# Fitting a nanobody around a glutamate

A glutamate juts from a helix in the middle of this binding site, its negative charge flanked by small residues and hydrophobic side chains. It belongs to subunit IIA of a PTS lactose/cellobiose transporter from Enterobacteriaceae, the target of the nanobody followed here.

Target sequence: MTDEQRWFSIIACAGESFSLLNDALQAAKSGDITEAERCFNESENILQQAHHIQSESLQGEINGQPIAFSMLFVHAQDHLMNVLLAQNIYREFIELHKNKLSGR

Starting nanobody: EVQLVESGGGVVQPGGSLRLSCVASRISDGVGFMAWYRQTPGNQRDWLATITETGFAVYADSVKGRFTVSRDNAKNTVYLQMNSLRPEDTALYYCRDSEPGYWGQGTLVTVSS

A model of the two together, with the target as the first chain:
């Protein structure tokens, strides 16, 4: 896998993961917490492919195999970091909706 | 609004091949990521693959090496080529426009002898 293919893989996995996060939030807002949790879990599973590529790249740099700078690389990191943040925030939103349904 | 229509489902023997198509009713101004999911009886939908607007695809481990996604942007069509099919691949197959998250109606694939 070339570096360009690695960065496109991160972008694709992050994009699909974020799409599922949006579905999870919509399901929670509609009161379907089971579907919300399913979508969230699938989002996490897909994003792990992007995490794996990032981890391998970082380990390579630590071992003396530096990554050449490119705008595509920066773009891929931006997508991954944005979705990682979104997961944390959307988890809290889903919990808020879940607690409302529990009778408070 | 984008409407998605899947086709190409059917009955096939184990080890066989099948090609699914997903036609979008109009060109989206969005990101253009398209995805395939499947749902087996009694289970929720599982992600299979996503393809970017430029044609780069990523796959779930369960289908890597057997399934291939491609797209023809001129026809607003995404394809799923399924090879080496197994009975476990029997499912309703869905196409998805990943932004803003539209789903097709599904096409049934049955793998049995």
């Amino acid at each position: 896998m070339t570096d360009e293919q690695r960065w496109f893989s991160i972008i694709a996995c992050a994009g699909e993961s974020f799409s599922l996060l949006n579905d999870a939030l919509q399901a929670a807002k509609s009161g379907d917490i089971t579907e919300a949790e399913r979508c969230f879990n699938e989002s996490e599973n897909i994003l792990q492919q992007a995490h794996h590529i990032q981890s391998e790249s970082l380990q390579g740099e630590i071992n003396g195999q530096p990554i050449a700078f490119s705008m595509l690389f920066v773009h891929a990191q931006d997508h991954l970091m944005n979705v990682l943040l979104a997961q944390n925030i959307y988890r809290e939103f889903i919990e808020l909706h879940k607690n409302k349904l529990s009778g408070r | 609004e984008v409407q998605l229509v899947e086709s190409g489902g059917g009955v096939v023997q184990p080890g066989g091949s099948l090609r699914l198509s997903c036609v979008a009713s109009r060109i989206s101004d969005g990101v253009g990521f398209m995805a395939w999911y499947r749902q087996t009886p009694g289970n929720q939908r599982d992600w299979l693959a996503t393809i970017t607007e430029t044609g780069f695809a990523v796959y779930a481990d369960s289908v890597k090496g057997r399934f291939t996604v491609s797209r023809d942007n001129a026809k607003n069509t995404v394809y799923l080529q399924m090879n080496s099919l197994r009975p476990e691949d029997t499912a309703l197959y869905y196409c998805r426009d990943s932004e803003p998250g539209y789903w097709g109606q599904g096409t049934l694939v049955t793998v049995s002898s």

All structures and binding changes here were computed, not measured. Residues are numbered sequentially along each chain, not by an antibody scheme.

In the starting model, that glutamate, the target's Glu16, was ringed by the binder's Tyr37, Trp47, Thr50, Arg96 and Ser98. CDR2 lay along the same helix, between the target's Gln5 and Cys13. Each mutant was made from the best design so far and compared with it.

## Mutant 1: S98V

The binder's Ser98, in CDR3, hydrogen-bonded to the target's Glu16 and made a backbone hydrogen bond to the target's Ser19. Swapping it for valine was predicted to be strongly unfavorable.

The mutant had no reliable docked structure. Valine puts a branched hydrocarbon beside a carboxylate, which probably costs a hydrogen bond and crowds a polar spot.

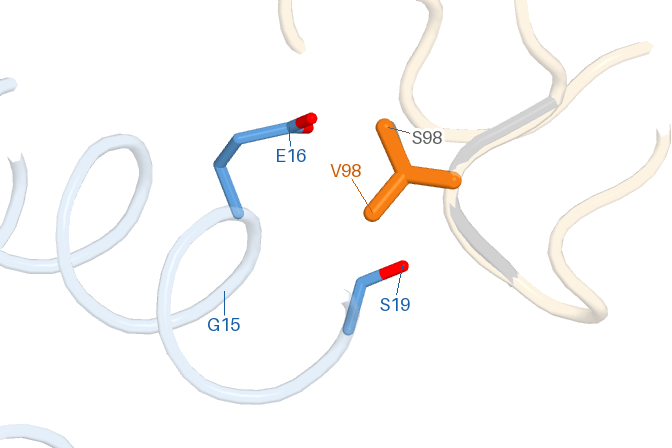
S98V laid onto the earlier pose, with the old side chain in gray, the new one in orange and the target's Gly15, Glu16 and Ser19 in blue. These views use one predicted model apiece and draw its polar contacts as dashes; the description keeps to bonds found in a majority of the models.

## Mutant 2: G101D

Gly101, further along the binder's CDR3, had no consistent contact with the target. Aspartate here seemed to hurt predicted binding badly.

No trustworthy complex emerged, and lost contacts cannot explain why. The new negative charge may have been repelled by the target's Asp23, or the loop may need glycine's flexibility.

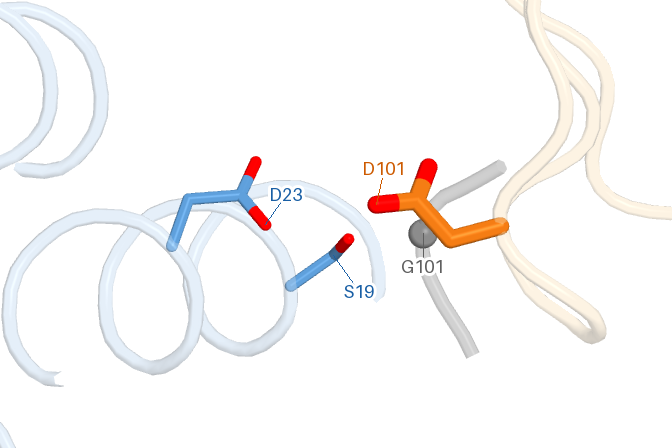
G101D with the target's Ser19 and Asp23.

## Mutant 3: F56V

Phe56, in the binder's CDR2, rested against the target's Gln5, Phe8 and Ser9. Valine in its place made the nanobody much less sticky in the prediction.

The model could not place it with confidence. Valine reaches less far than a phenyl ring, and this design may have had too little grip nearby to absorb the loss.

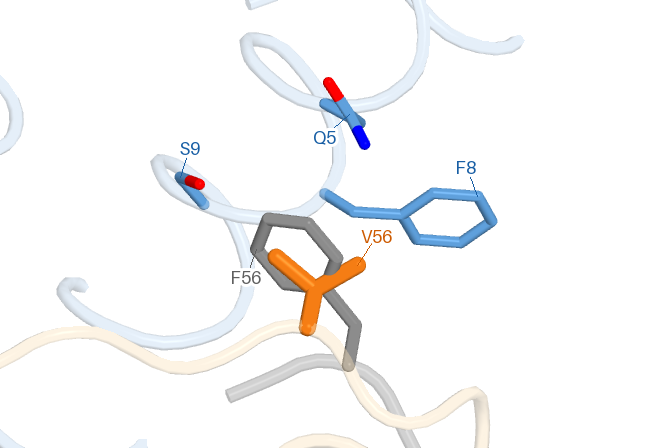
F56V with the target's Gln5, Phe8 and Ser9.

## Mutant 4: R96N

The binder's Arg96, in CDR3, formed salt bridges with the target's Glu16 and Asp23 and a hydrogen bond to its Ser19. The asparagine mutant was predicted to associate far less readily than the best design so far.

Its position on the target was uncertain. Asparagine can hydrogen-bond, but it presumably lacks the length and positive charge to link these acidic residues.

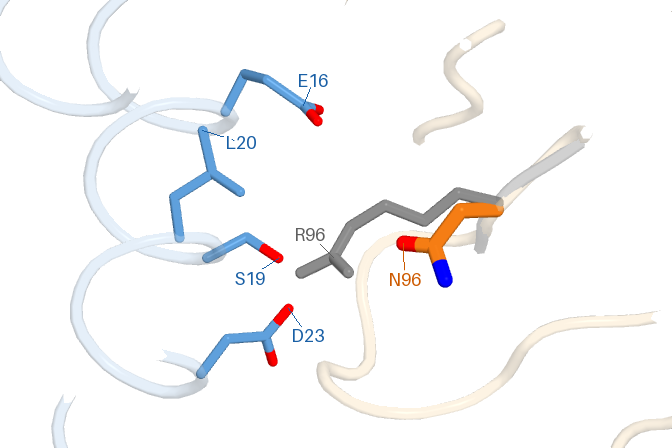
R96N laid onto the earlier pose, with the target's Glu16, Ser19, Leu20 and Asp23.

## Mutant 5: V58S

Val58, in the binder's CDR2, nestled against the target's Ser9, Ala12 and Cys13. The computed verdict on serine was sharply reduced binding.

No dependable pose was found. These small target residues form a shallow, largely nonpolar surface, which a shorter, polar side chain probably covers poorly.

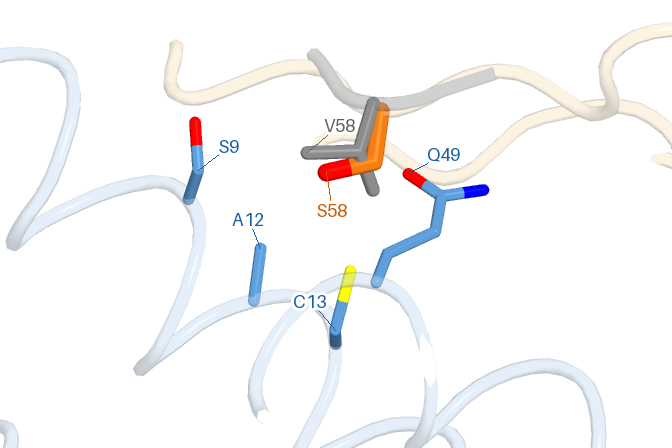
V58S laid onto the earlier pose, with the target's Ser9, Ala12, Cys13 and Gln49.

## Mutant 6: R96L

Leucine replaced the binder's Arg96, the partner of the target's Glu16, Ser19 and Asp23. The prediction was highly unfavorable.

The complex could not be modelled convincingly. Leucine mimics the greasy stem of arginine but has no charged tip, so it likely leaves the target's carboxylates uncompensated.

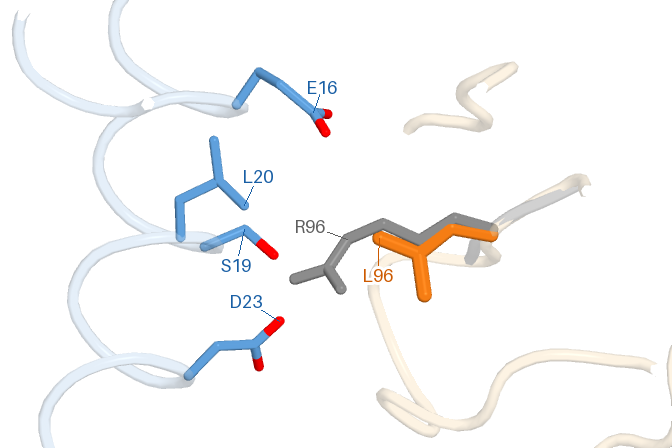
R96L laid onto the earlier pose, with the target's Glu16, Ser19, Leu20 and Asp23.

## Mutant 7: V58Q

Glutamine took over from the binder's Val58, against the target's Ser9, Ala12 and Cys13. It appeared to do serious harm to modelled binding.

Again, no clear docking resulted. Glutamine is longer than valine and ends in a polar amide, probably an awkward fit for a close, nonpolar contact.

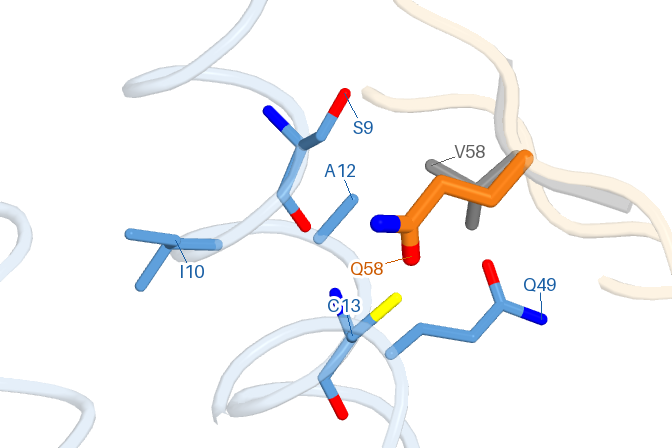
V58Q laid onto the earlier pose, with the target's Ser9, Ile10, Ala12, Cys13 and Gln49.

## Mutant 8: V58A

This edit trimmed the binder's Val58 to alanine where it met the target's Ser9, Ala12 and Cys13. The nanobody was predicted to be far less sticky.

It did not settle into a credible pose. Since alanine adds no polarity, the result suggests that valine's bulk matters as well as its hydrophobicity.

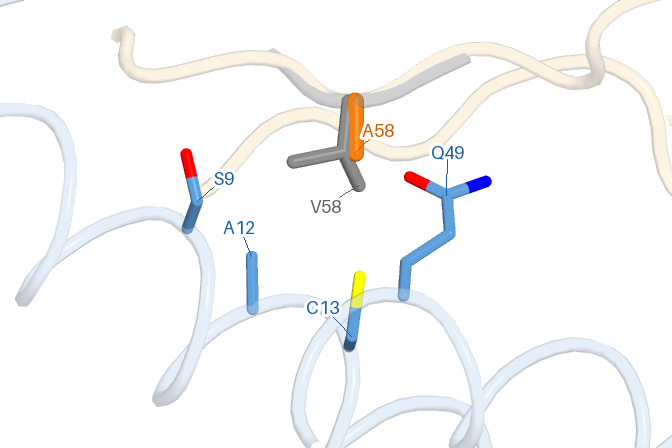
V58A laid onto the earlier pose, with the target's Ser9, Ala12, Cys13 and Gln49.

## Mutant 9: T52K

Thr52, in the binder's CDR2, leaned on the target's Ala12. With lysine there, the mutant was expected to associate much less readily.

The model offered no firm arrangement. The target's Phe8, Ile11 and Ala12 make this neighborhood hydrophobic, and burying a long, charged side chain against them is probably costly.

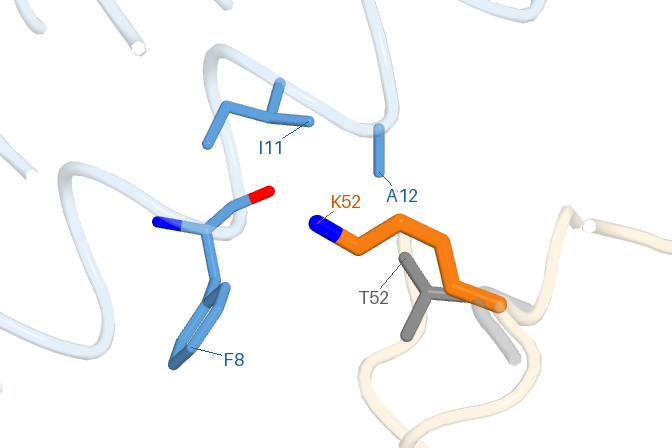
T52K laid onto the earlier pose, with the target's Phe8, Ile11 and Ala12.

## Mutant 10: R96S

Serine replaced the binder's Arg96, which reached the target's Glu16, Ser19 and Asp23. The verdict was a steep fall in predicted binding.

This pose was unreliable too. Asparagine, leucine and serine differ in size and polarity but are all neutral and shorter than arginine, which points to charge and reach as the missing ingredients.

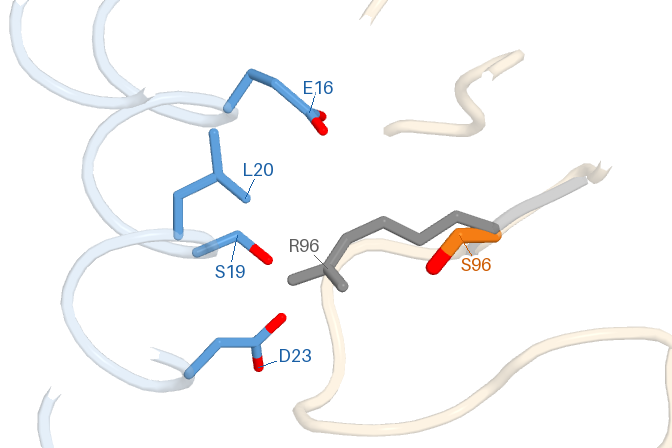
R96S laid onto the earlier pose, with the target's Glu16, Ser19, Leu20 and Asp23.

## Mutant 11: V31L

Val31, in the binder's CDR1, made no lasting contact with the target. Changing it to leucine was predicted to be favorable, and the mutant became the best design so far.

Leu31 made no lasting contact either, so the contacts do not explain the gain. An effect on the loop's own shape is possible.

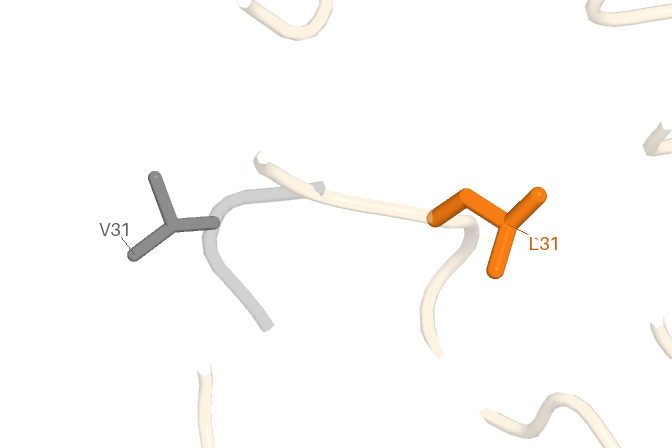
V31L with the old binder laid onto the new pose and no target residue close enough to draw.

## Mutant 12: T52I

On the V31L background, isoleucine replaced the binder's Thr52, next to the target's Ala12. It seemed to help predicted binding and was carried forward.

Ile52 kept the Ala12 contact and also reached the target's Phe8, as did the binder's Thr54. Isoleucine retains threonine's branched shape while trading the hydroxyl for hydrocarbon, which likely suits this greasy patch in a way that lysine did not.

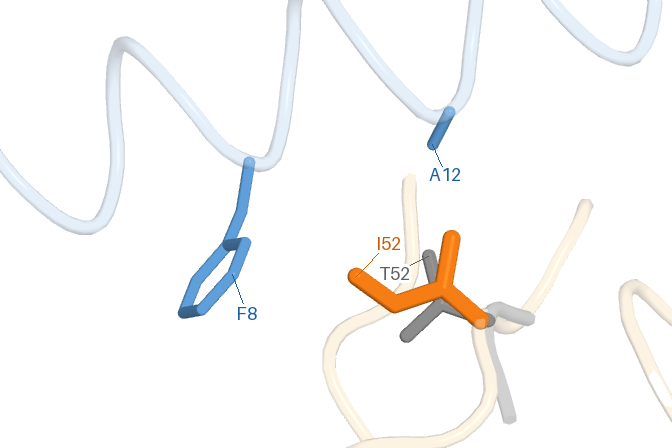
T52I with the target's Phe8 and Ala12.

## Mutant 13: S98I

The binder's Ser98, hydrogen-bonded to the target's Glu16 and Ser19, became isoleucine in the V31L/T52I design. The modelled nanobody turned much less sticky.

No convincing complex was obtained. As with valine, the likely problem was branched, nonpolar bulk where the glutamate had been met by a small hydroxyl.

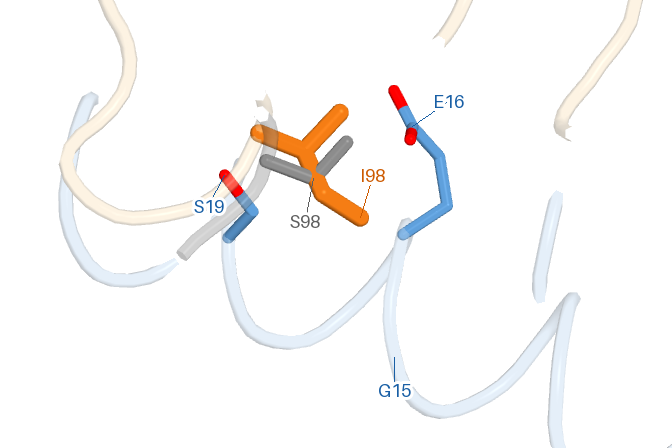
S98I with the target's Gly15, Glu16 and Ser19.

## Mutant 14: F33L

By now, Phe33 in the binder's CDR1 touched the target's Ile11 and Gly15. The leucine mutant was predicted to associate more readily, making V31L/F33L/T52I the best design so far.

Leu33 kept only the Gly15 contact, so added contact was not the explanation. Glycine leaves the helix backbone exposed, and a smaller hydrophobic side chain may sit against it more comfortably than a rigid ring.

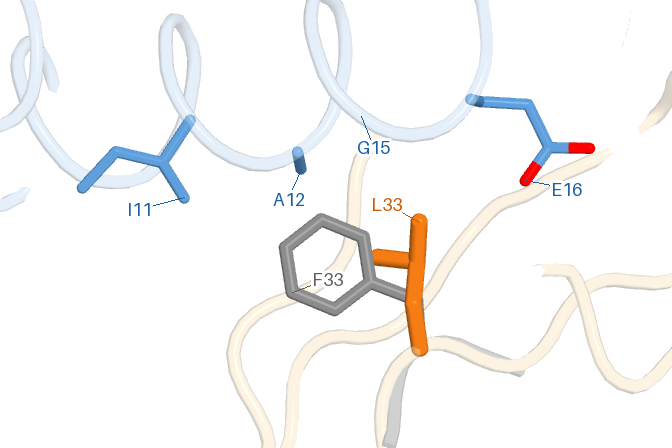
F33L with the target's Ile11, Ala12, Gly15 and Glu16.

## Mutant 15: F56V

This edit returned on the new background, where the binder's Phe56 still covered the target's Gln5, Phe8 and Ser9. The verdict was essentially unchanged predicted binding, and Phe56 stayed.

Val56 touched only Phe8, while the binder's Leu33 picked up the target's Ala12. The same edit had been very damaging in the starting design. Ile52's hold on Phe8 may have made the ring dispensable, though the intervening edits were not tested separately with Val56.

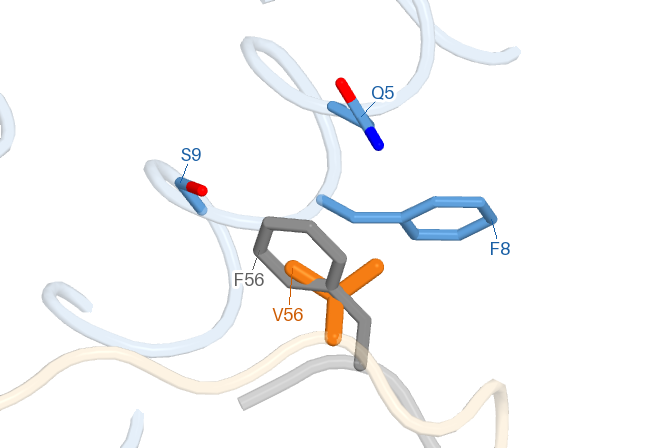
F56V on the newer background, with the target's Gln5, Phe8 and Ser9.

## Mutant 16: S28D

Ser28, in the binder's CDR1, had no regular partner on the target. Aspartate had no clear predicted effect and was not kept.

Asp28 found no partner either. It probably lay too far from the target for its charge to matter.

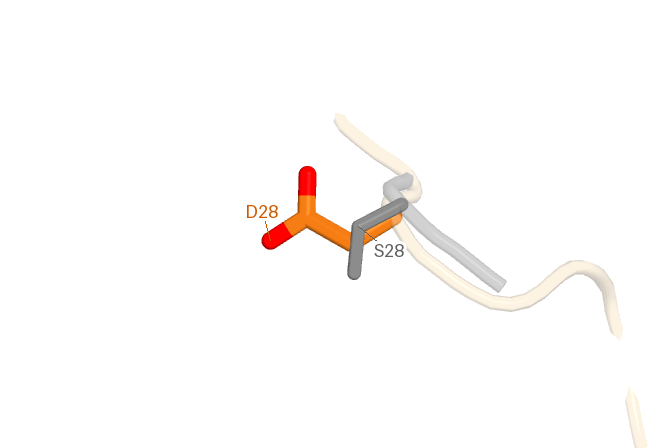
S28D, with no target residue close enough to draw.

## Mutant 17: S98T

Threonine replaced the binder's Ser98 beside the target's Glu16 and Ser19. It seemed to hurt predicted binding, though less severely than valine or isoleucine had.

Thr98 preserved serine's hydrogen bonds and also pressed against Glu16. However, the binder's Arg96 lost its salt bridge to Glu16 and its hydrogen bond to the Ser19 backbone, and the binder's Tyr59 lost a backbone hydrogen bond to the target's Gln49. The hydroxyl likely saved the pose, while the extra methyl disturbed the surrounding network.

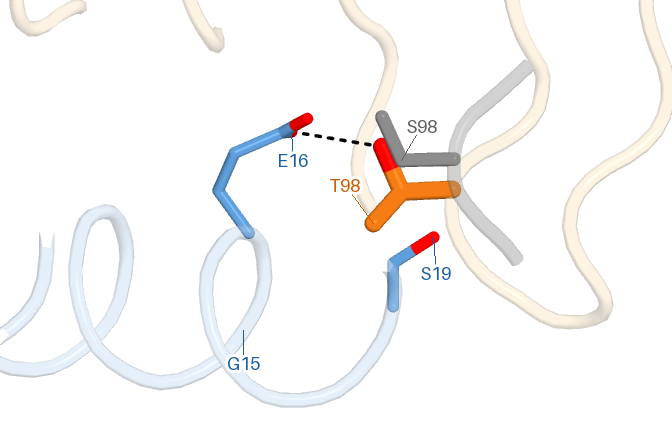
S98T with the target's Gly15, Glu16 and Ser19.

## Mutant 18: T54L

Thr54, in the binder's CDR2, only grazed the target's Phe8 at this stage. Leucine left the nanobody about as sticky in the prediction and was not adopted.

Leu54 did lie against Phe8. With the binder's Ile52 and Phe56 already there, further coverage may have had little to offer.

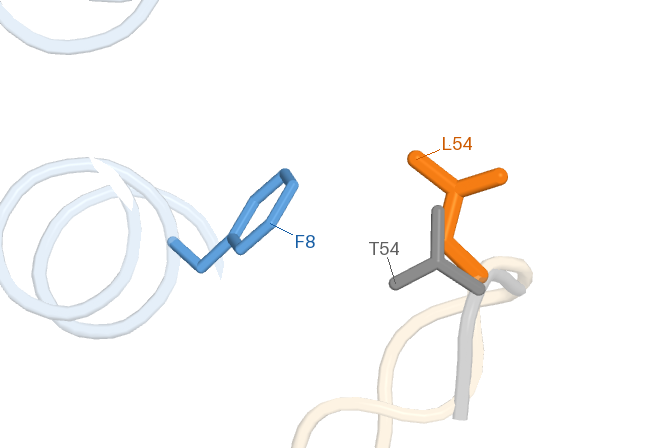
T54L with the target's Phe8.

## What the predictions favor

The best design overall was V31L/F33L/T52I. It had a confidently modelled interface and was predicted to bind far better than the starting nanobody.

Final nanobody: EVQLVESGGGVVQPGGSLRLSCVASRISDGLGLMAWYRQTPGNQRDWLATIIETGFAVYADSVKGRFTVSRDNAKNTVYLQMNSLRPEDTALYYCRDSEPGYWGQGTLVTVSS

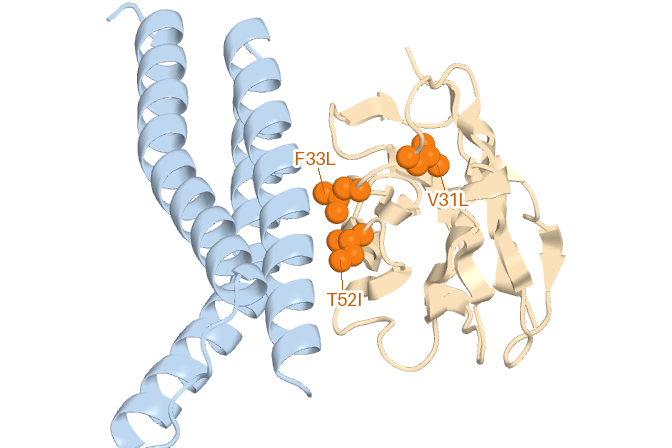
The final complex, with the target in pale blue, the binder in pale orange and the V31L/F33L/T52I side chains as orange spheres.

Around the target's Glu16, the predictions favor a precise polar arrangement: a long, positive arginine at binder position 96 that also reaches Asp23, and a small, unbranched serine at 98. The binder's Tyr37 and Thr50 also hydrogen-bonded to Glu16, and its Trp47 lay against the target's Glu16, Glu42 and Ile46, though these binder residues were never varied.

From the target's Phe8 to Gly15, the predictions favor medium-sized hydrophobic side chains on the binder: valine at 58, isoleucine at 52 and leucine at 33. Phenylalanine is the safer choice at 56, where valine was tolerated only in the improved design. Leucine at 31 helped for reasons that remain unclear.

The binder edits to avoid, by these predictions, are neutral residues at 96, branched ones at 98, smaller or polar ones at 58, lysine at 52 and aspartate in place of Gly101.